# Mutating a minibinder against a DJ-1/PfpI domain protein

The surface this binder covers is made mostly of loops, bordered by short stretches of strand and helix, and it mixes charged and polar side chains with hydrophobic ones. It belongs to a DJ-1/PfpI domain-containing protein from Chloroflexota. All structures and binding outcomes here are computed, and no measured affinity supports them.

Target sequence: MRTVAALIFEGMAPLDLFGPVQVFNSSCTPRDEDGTKPDATKPLYKVIFVGREKGTVATGPGGAGPVVMAEHGINDQFDFDILLVPGGGGTRALVADQGFVDSLSDACARADVVASVCTGAALLSQTGILQNRAATSNKTAWAWIETLGENVAWDLTPRWVDLVDKSTGKGIITSAGVSAGIDMALALVADLDGEQVAENAASFIEHHRIQSPANDKFAYLAGA

Starting design, an 85-residue minibinder: MTWQEMFQLYQARKRQNRNNPAFKRDSKAAQAEFLDVVNQRALLQARYGGQDILDDPEGRAEHYDLEDRLEAVLAELRALVEKYA

Structure prediction before any mutation:
């Protein structure tokens, strides 16, 4: 069972977090030989919420989203395998907060996989982890996103960029906006646990899965 | 010029030509090749983690193949930047 440390912060977009969280919570070891029946007693993922500090944060624009509680501060002693970095309006201030960026960089160095949704890639761009790599983000923020990071090959066209090596289970995966994080999380589950596990999770949550990242229909939102 | 500098110039030229079908057509293959090379370099690094890629003959061969591909596609991107100036 892998542990997902999901980052939370003030002004985070709720679905950037809970979309991928639901995918991970719906990913289970199959109970049948064909692999089509998930065993809910054998989850493949545990999710923990991690903030700047232990405690609550107000999500959404102007704190209009739900309050979410971090079980740990990002610098606390806890074990995890995957770091999930959601986006939201709060990222605008956090990219300039060197103390937070330093803590995030340390957390990225501890992870086997770093995953981002939306402007979560903006936060990652400040850590150096995206250096000399392709990455994507939400298309609505593109004018800002493409200015970030010194050596990031920002790619507007895909719904997600998957740089996770299947043989080691290590790498980076970046997603476009909000609901795109659901398809990105399913792609990551497929990388780590196989396509059938991902398909079972998608069926359980009744999600019409986009399986190919290429040619995101929302790329036009960048105003290119 | 570094590949970052070249890619930034290319992205600026692409924005200037966002409504130009000839640019879109002429750039498609080079852009796809560049992003594939960058992605394959990142996947190679993820495969080897903290292990030195050049210490493994297979990793070393792939590394140098990707460097050759990168050099070639950067020349193509430069040509596109100049052609659509």
């Amino acid at each position: 069972m892998r542990t997902v440390a999901a980052l939370i912060f003030e002004g985070m977009a709720p679905l950037d977090l809970f979309g991928p969280v639901q995918v991970f919570n719906s990913s289970c070891t199959p109970r049948d030989e064909d692999g089509t029946k998930p065993d809910a007693t054998k989850p493949l993922y545990k999710v923990i919420f991690v903030g700047r500090e232990k405690g609550t944060v107000a999500t959404g624009p102007g704190g209009a989203g739900p309050v979410v509680m971090a079980e740990h501060g990002i610098n606390d002693q806890f074990d995890f395998d995957i770091l999930l970095v959601p986006g939201g309006g709060g990222t605008r201030a956090l990219v300039a907060d060197q103390g937070f960026v330093d803590s995030l960089s340390d957390a990225c160095a501890r992870a086997d996989v770093v995953a981002s949704v939306c402007t979560g890639a903006a936060l990652l761009s400040q850590t150096g982890i995206l250096q000399n790599r392709a990455a994507t983000s939400n298309k609505t923020a593109w004018a800002w996103i493409e200015t970030l990071g010194e050596n990031v090959a920002w790619d507007l066209t895909p719904r997600w960029v998957d740089l996770v090596d299947k043989s080691t289970g290590k790498g980076i995966i970046t997603s476009a906006g909000v609901s795109a994080g659901i398809d990105m999380a399913l792609a990551l589950v497929a990388d780590l646990d196989g396509e059938q596990v991902a398909e079972n999770a998608a069926s359980f949550i009744e999600h019409h899965r986009i399986q190919s990242p290429a040619n995101d229909k929302f790329a036009y939102l960048a105003g290119a | 010029m570094t590949w970052q500098e070249m890619f930034q110039l290319y992205q600026a030229r692409k924005r200037q030509n966002r409504n130009n079908p000839a640019f879109k057509r002429d750039s498609k293959a080079a852009q796809a090749e560049f992003l594939d090379v960058v992605n394959q370099r990142a996947l190679l690094q993820a495969r080897y983690g903290g292990q030195d890629i050049l210490d493994d003959p297979e990793g070393r061969a792939e590394h140098y193949d990707l460097e050759d591909r990168l050099e070639a596609v950067l020349a193509e991107l430069r040509a596109l930047v100049e052609k659509y100036a």

The binder faces the target with its first two helices. Helix 1 sets W3, Q4 and F7 against target N132, N151 and A153, respectively, and pairs R15 with target E146. Helix 2, from L35 to R47, runs past target D155, R133, L163, V164, D165 and T168. Every mutation is in the binder, and each mutant is made from and compared with the current lead, the best design so far.

1. What does Q4R, a longer and positively charged side chain on helix 1, do to binding? Prediction: the mutant ranks worse. Binder Q4 rests against target N151, whereas the arginine version cannot be placed on the target with confidence. Arginine may be too long for this spot, or its charge may be unwelcome. The starting design remains the current lead.

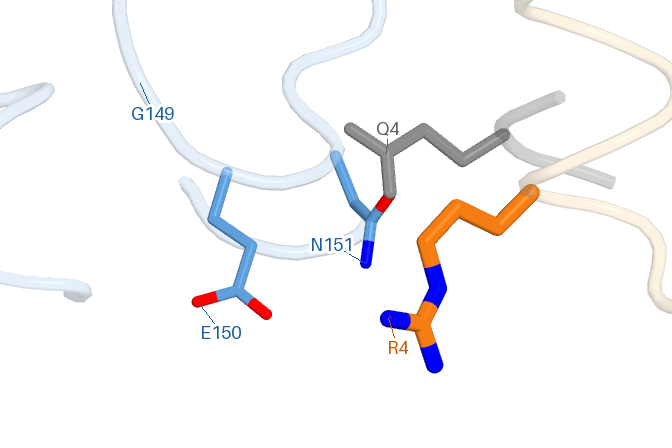
Q4R near target G149, E150 and N151, with the old side chain in gray, the new one in orange and target residues in blue. Each close-up shows one of several predicted models, with close polar atoms joined by dashes; the text follows the consensus of the predictions, so the two can differ.

2. How does the design respond to Q40G, which removes a side chain from helix 2? Prediction: it ranks better. Neither glutamine nor glycine makes a lasting contact with the target here, so the contacts do not explain the gain, and glycine usually destabilizes a helix. Q40G is carried forward in the current lead.

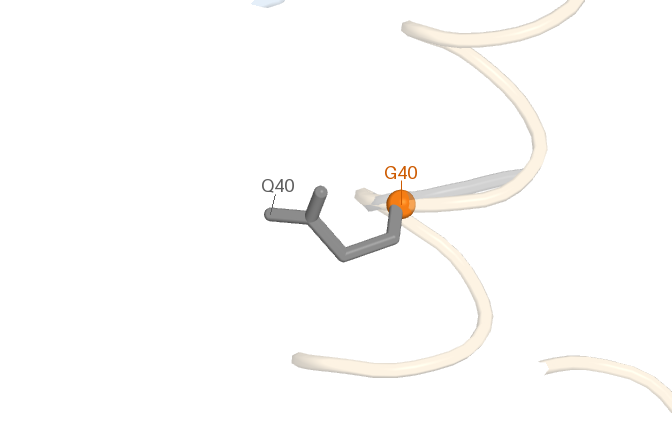
Q40G, with no target residue close enough to be drawn.

3. What happens when L35F/N39Y puts aromatic rings on neighboring turns of helix 2? Prediction: binding improves. Binder L35 lay against target D155, and F35 extends that contact to A134, A153 and W154. Binder N39 met target L163, while Y39 also covers A134 and V161 and forms a hydrogen bond with D155. Elsewhere, binder V38 picks up target A134, and binder Q8 loses a hydrogen bond to target N151. The rings probably fill this partly hydrophobic patch more completely, though the gain cannot be divided between them. Both join the current lead.

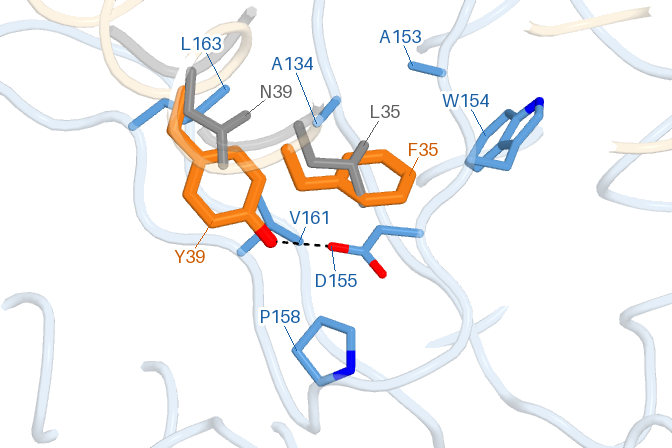
L35F/N39Y with target A134, A153, W154, D155, V161 and L163.

4. How does E5Q/Y39N fare, neutralizing a charge on helix 1 and restoring the original asparagine on helix 2? Prediction: it ranks far worse and is set aside. No reliable complex emerges. Binder E5 has no persistent target contact, while Y39 supplies both hydrophobic packing and the hydrogen bond to target D155. Losing the tyrosine is the likelier cause, but an effect of E5Q cannot be excluded.

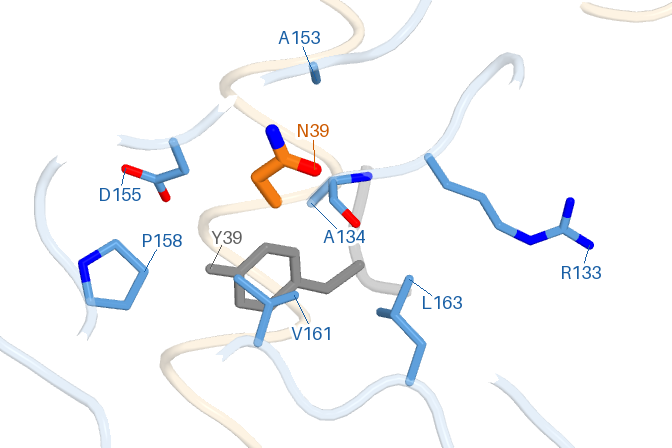
Y39N with target A134, D155, V161 and L163.

5. What follows from F35Y/A46M, which adds a hydroxyl to one helix 2 residue and lengthens another? Prediction: affinity falls sharply, and the current lead stands. The binder's position becomes uncertain. In the lead, F35 sits against target A134, A153, W154 and D155, and the backbone of A46 hydrogen-bonds to target T168. A hydroxyl could be costly to bury, or methionine could crowd that close backbone approach. Either mutation might be responsible.

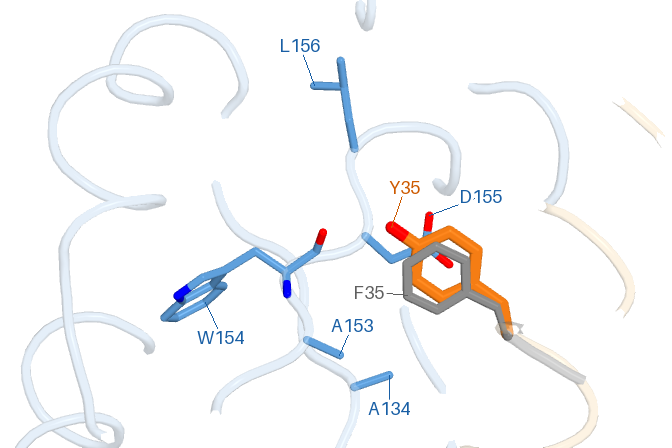
F35Y, laid onto the current lead's pose, with target A134, A153, W154 and D155.

6. What is the effect of Q4S, a short polar side chain on helix 1? Prediction: the mutant ranks about the same. In the current lead, Q4 touches target N151 and hydrogen-bonds to target N132. Serine keeps the contact with N151 and makes its hydrogen bond there instead. One polar interaction seems to substitute for the other, and the lead keeps Q4.

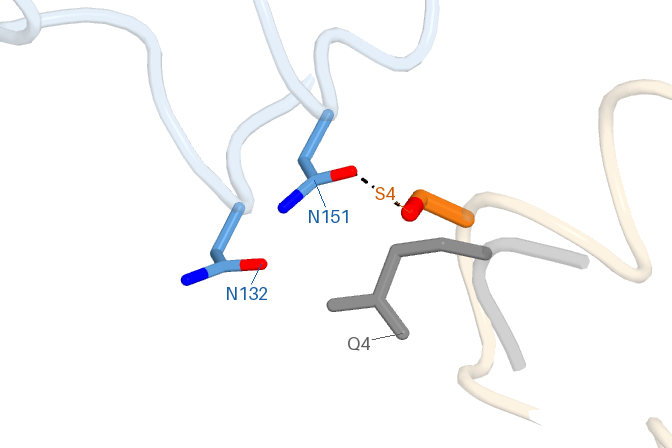
Q4S with target N132 and N151.

7. What about Q4N, which keeps the amide but shortens it by one carbon? Prediction: affinity is essentially unchanged. Asparagine still lies against target N151 and trades the hydrogen bond to N132 for one to the backbone of N151. This position appears to accept neutral polar side chains of several lengths, each finding a nearby partner. Q4 again stays.

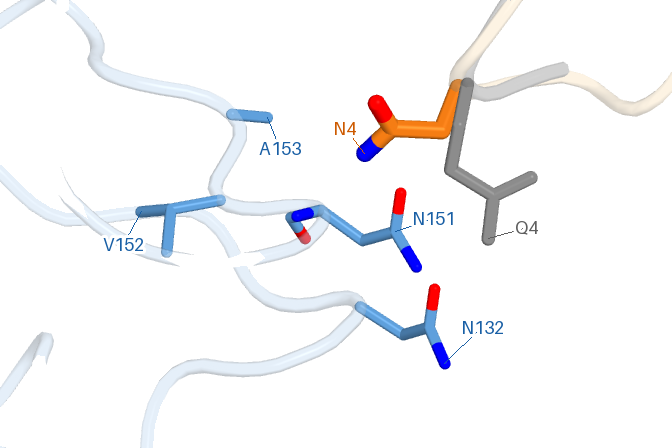
Q4N with target N132, N151, V152 and A153.

8. How does F34D, an acid in place of a ring on helix 2, affect the design? Prediction: it is a far poorer binder and is dropped. Binder F34 only grazes target A153, yet the aspartate mutant has no dependable placement. So light a contact hardly explains the loss. The ring may support the binder's own fold, or a negative charge may be unfavorable near a surface that includes target D155.

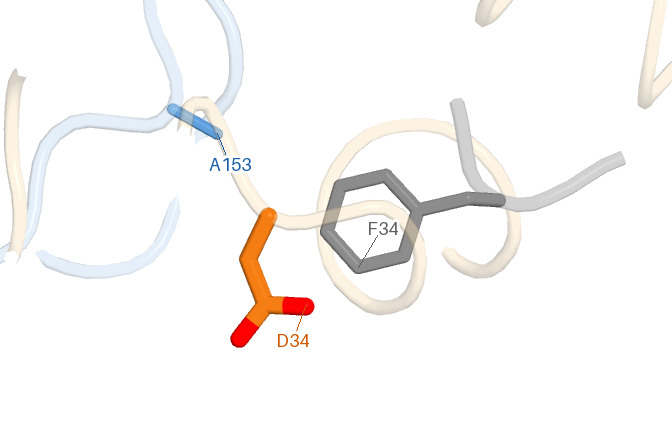
F34D, laid onto the current lead's pose, with target A153.

9. What does R15K, exchanging one positive residue for another on helix 1, do? Prediction: it greatly impairs binding. Binder R15 forms a salt bridge with target E146, and with lysine the complex is no longer modelled confidently. Charge alone is apparently insufficient. Arginine reaches farther, and its flat guanidinium group can engage both oxygens of a carboxylate, which may be what this site needs. The current lead keeps R15.

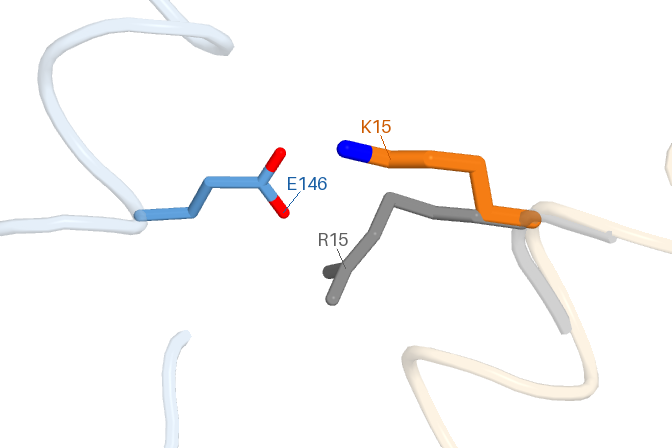
R15K, laid onto the current lead's pose, with target E146.

10. Where does F7L/R15H, with two smaller side chains on helix 1, leave the design? Prediction: it ranks far below the current lead, which is retained. No clear binding mode remains. Leucine lacks the broad ring that F7 lays on target A153, and histidine is short and mostly uncharged, a weak replacement in the salt bridge with target E146. Given the lysine result, R15H could account for the fall, so the cost of F7L is unknown.

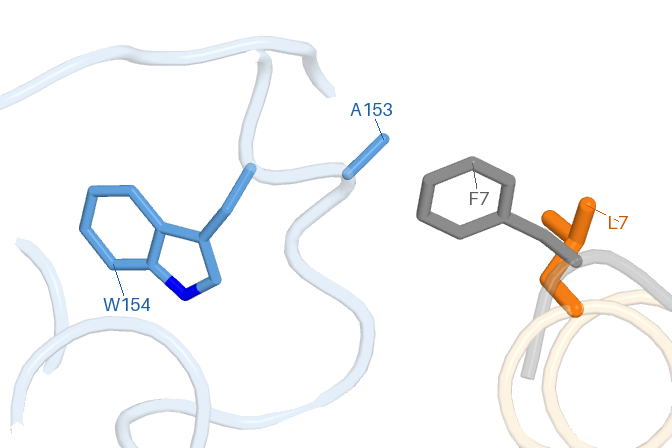
F7L, laid onto the current lead's pose, with target A153 and W154.

11. What comes of A42Q, a longer, polar side chain on helix 2? Prediction: affinity drops steeply. Binder A42 tucks its methyl group against target R133 and L163, while the glutamine mutant finds no convincing fit. The helix probably passes too close to the target here to accommodate a larger residue. Alanine stays in the current lead.

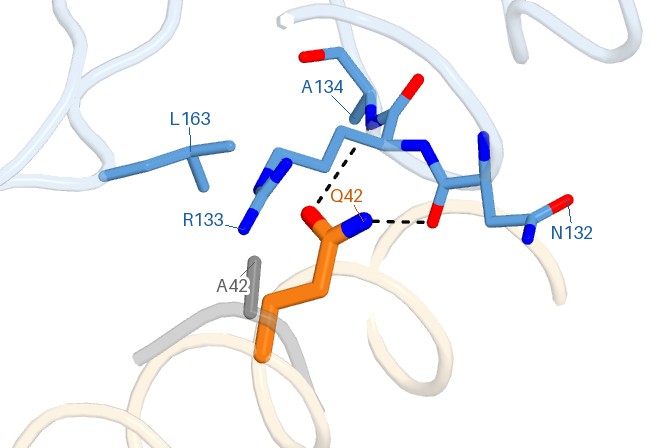
A42Q with target N132, R133, A134 and L163.

12. How does V38A, which trims a hydrophobic residue on helix 2, compare? Prediction: the mutant is a much poorer binder and is not kept. Binder V38 contacts target R133 and A134, and with alanine the docking becomes unreliable. Removing two methyl groups may leave a gap, either against the target or among the binder's own side chains.

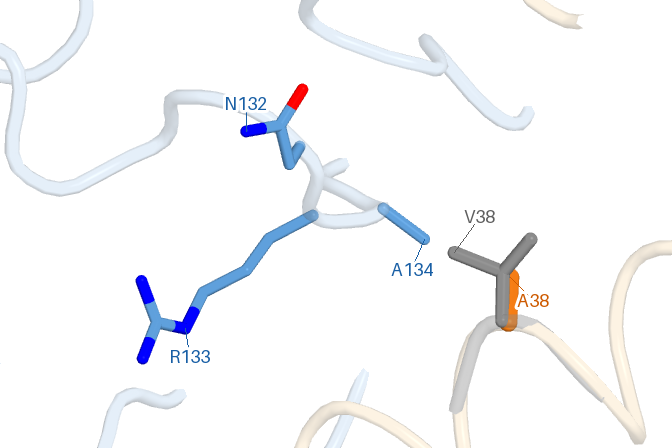
V38A, laid onto the current lead's pose, with target N132, R133 and A134.

13. What is the result of A42L/Q45Y, which enlarges two residues on helix 2? Prediction: it ranks much worse, leaving the current lead in place. The complex is poorly defined. In the lead, A42 nestles against target R133 and L163, and Q45 hydrogen-bonds to the same arginine. Together with A42Q, this suggests that size is the trouble at position 42 whatever the polarity, although the tyrosine could also contribute.

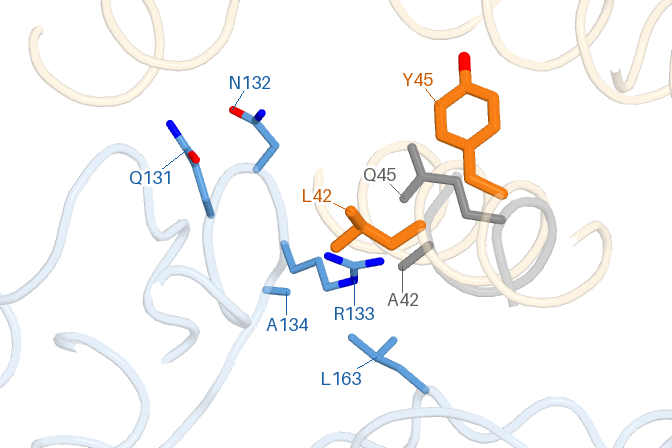
A42L/Q45Y, laid onto the current lead's pose, with target N132, R133, A134 and L163.

14. What does Y39M, a flexible hydrophobic chain in place of a ring, mean for binding? Prediction: binding is severely impaired, so Y39 stays. The methionine mutant has no trustworthy pose. It could in principle touch target A134, V161 and L163, but it offers neither a rigid, flat face nor a hydroxyl for target D155. This single mutation shows that the lead depends on its tyrosine, without separating the ring's role from the hydroxyl's.

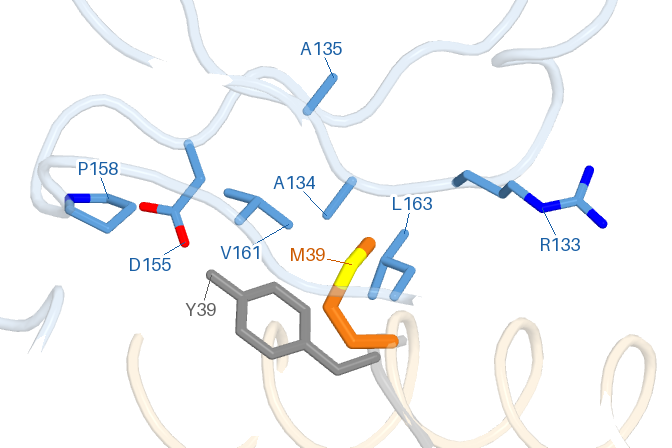
Y39M, laid onto the current lead's pose, with target A134, D155, V161 and L163.

15. How does V38Q/Q45F do, making one helix 2 position polar and another aromatic? Prediction: affinity falls a long way, and neither mutation is kept. The binder cannot be positioned with any certainty. Glutamine puts an amide where V38 meets target R133 and A134, and phenylalanine cannot make the hydrogen bond that Q45 forms with R133. Losing hydrophobic bulk at position 38 would fit the V38A result, but the ring at 45 may share the blame.

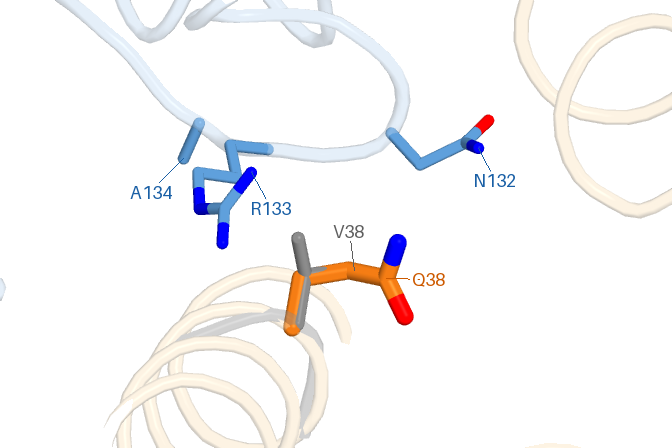
V38Q, laid onto the current lead's pose, with target N132, R133 and A134.

16. What happens with Q45K, which adds a positive charge to helix 2? Prediction: the ranking hardly moves. The hydrogen bond from binder Q45 to target R133 disappears, and lysine forms no stable target contact. That bond therefore seems dispensable, and its loss alone is unlikely to explain the two double mutants involving this position. The current lead retains Q45.

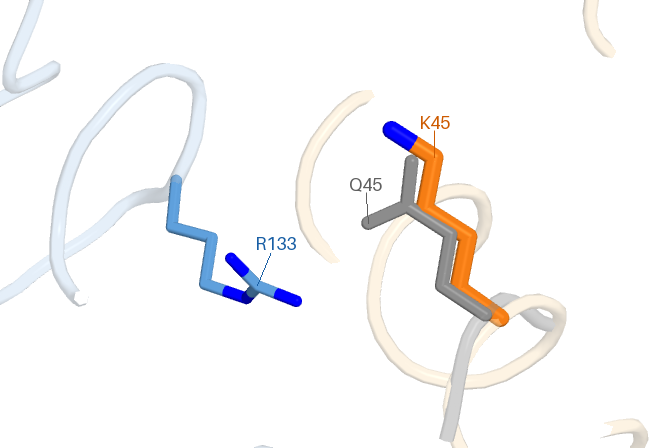
Q45K with target R133.

17. What does V38L, one carbon larger and still hydrophobic, do to the design? Prediction: it is a far better binder and becomes the current lead. Binder V38 pressed against target R133 and A134, whereas L38 only brushes A134 and A153, so the contacts do not account for the gain. Leucine favors helices more than valine does, and may also pack better within the binder. Helix preference cannot be the whole explanation, since alanine is also a good helix former and ranks far worse.

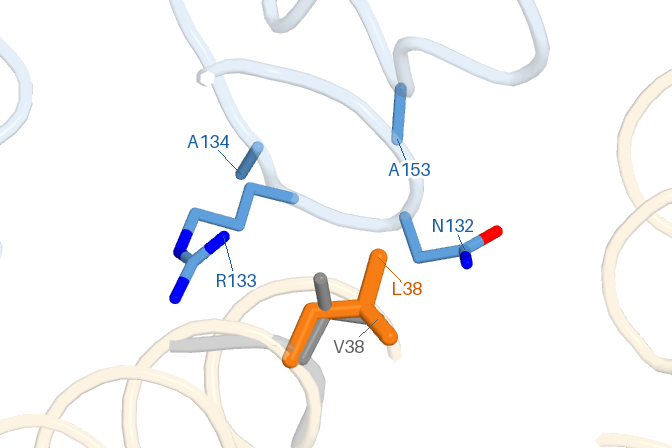
V38L with target N132, R133, A134 and A153.

The best design overall carries L35F/V38L/N39Y/Q40G. It ranks far better than the starting design in predicted binding, and its interface is modelled with confidence.

Final sequence: MTWQEMFQLYQARKRQNRNNPAFKRDSKAAQAEFFDVLYGRALLQARYGGQDILDDPEGRAEHYDLEDRLEAVLAELRALVEKYA

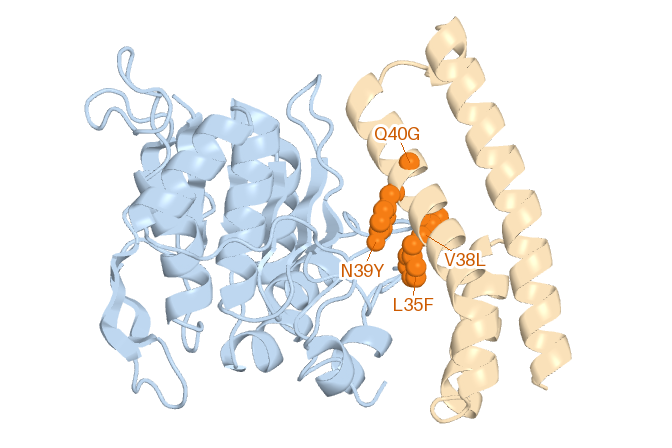
The whole final complex, with the target in pale blue, the binder in pale orange and side chains that differ from the start as orange spheres.

The predictions favor a binder that covers the patch around target A134, A153, W154, V161 and L163 with aromatic rings: phenylalanine at binder position 35 and tyrosine at 39, where it also hydrogen-bonds to target D155. They favor leucine at 38, a small alanine at 42 against target R133 and L163, and arginine at 15 to pair with target E146. F34 is worth keeping despite its light contact, and glycine at 40 is preferred to glutamine for reasons the interface does not reveal.

Binder W3, F7, L43, A46 and R47 complete the modelled interface, meeting target N132, A153, L163/V164, T168 and D165, respectively, but none is tested alone. There is more freedom at position 4, which takes glutamine, serine or asparagine, and at 45, which takes glutamine or lysine.

The predictions argue against arginine at 4, lysine at 15, aspartate at 34, alanine at 38, methionine at 39 and glutamine at 42. The double mutants add more tentative warnings against a polar residue at 38, a return to asparagine at 39, and extra bulk at 42, 45 or 46.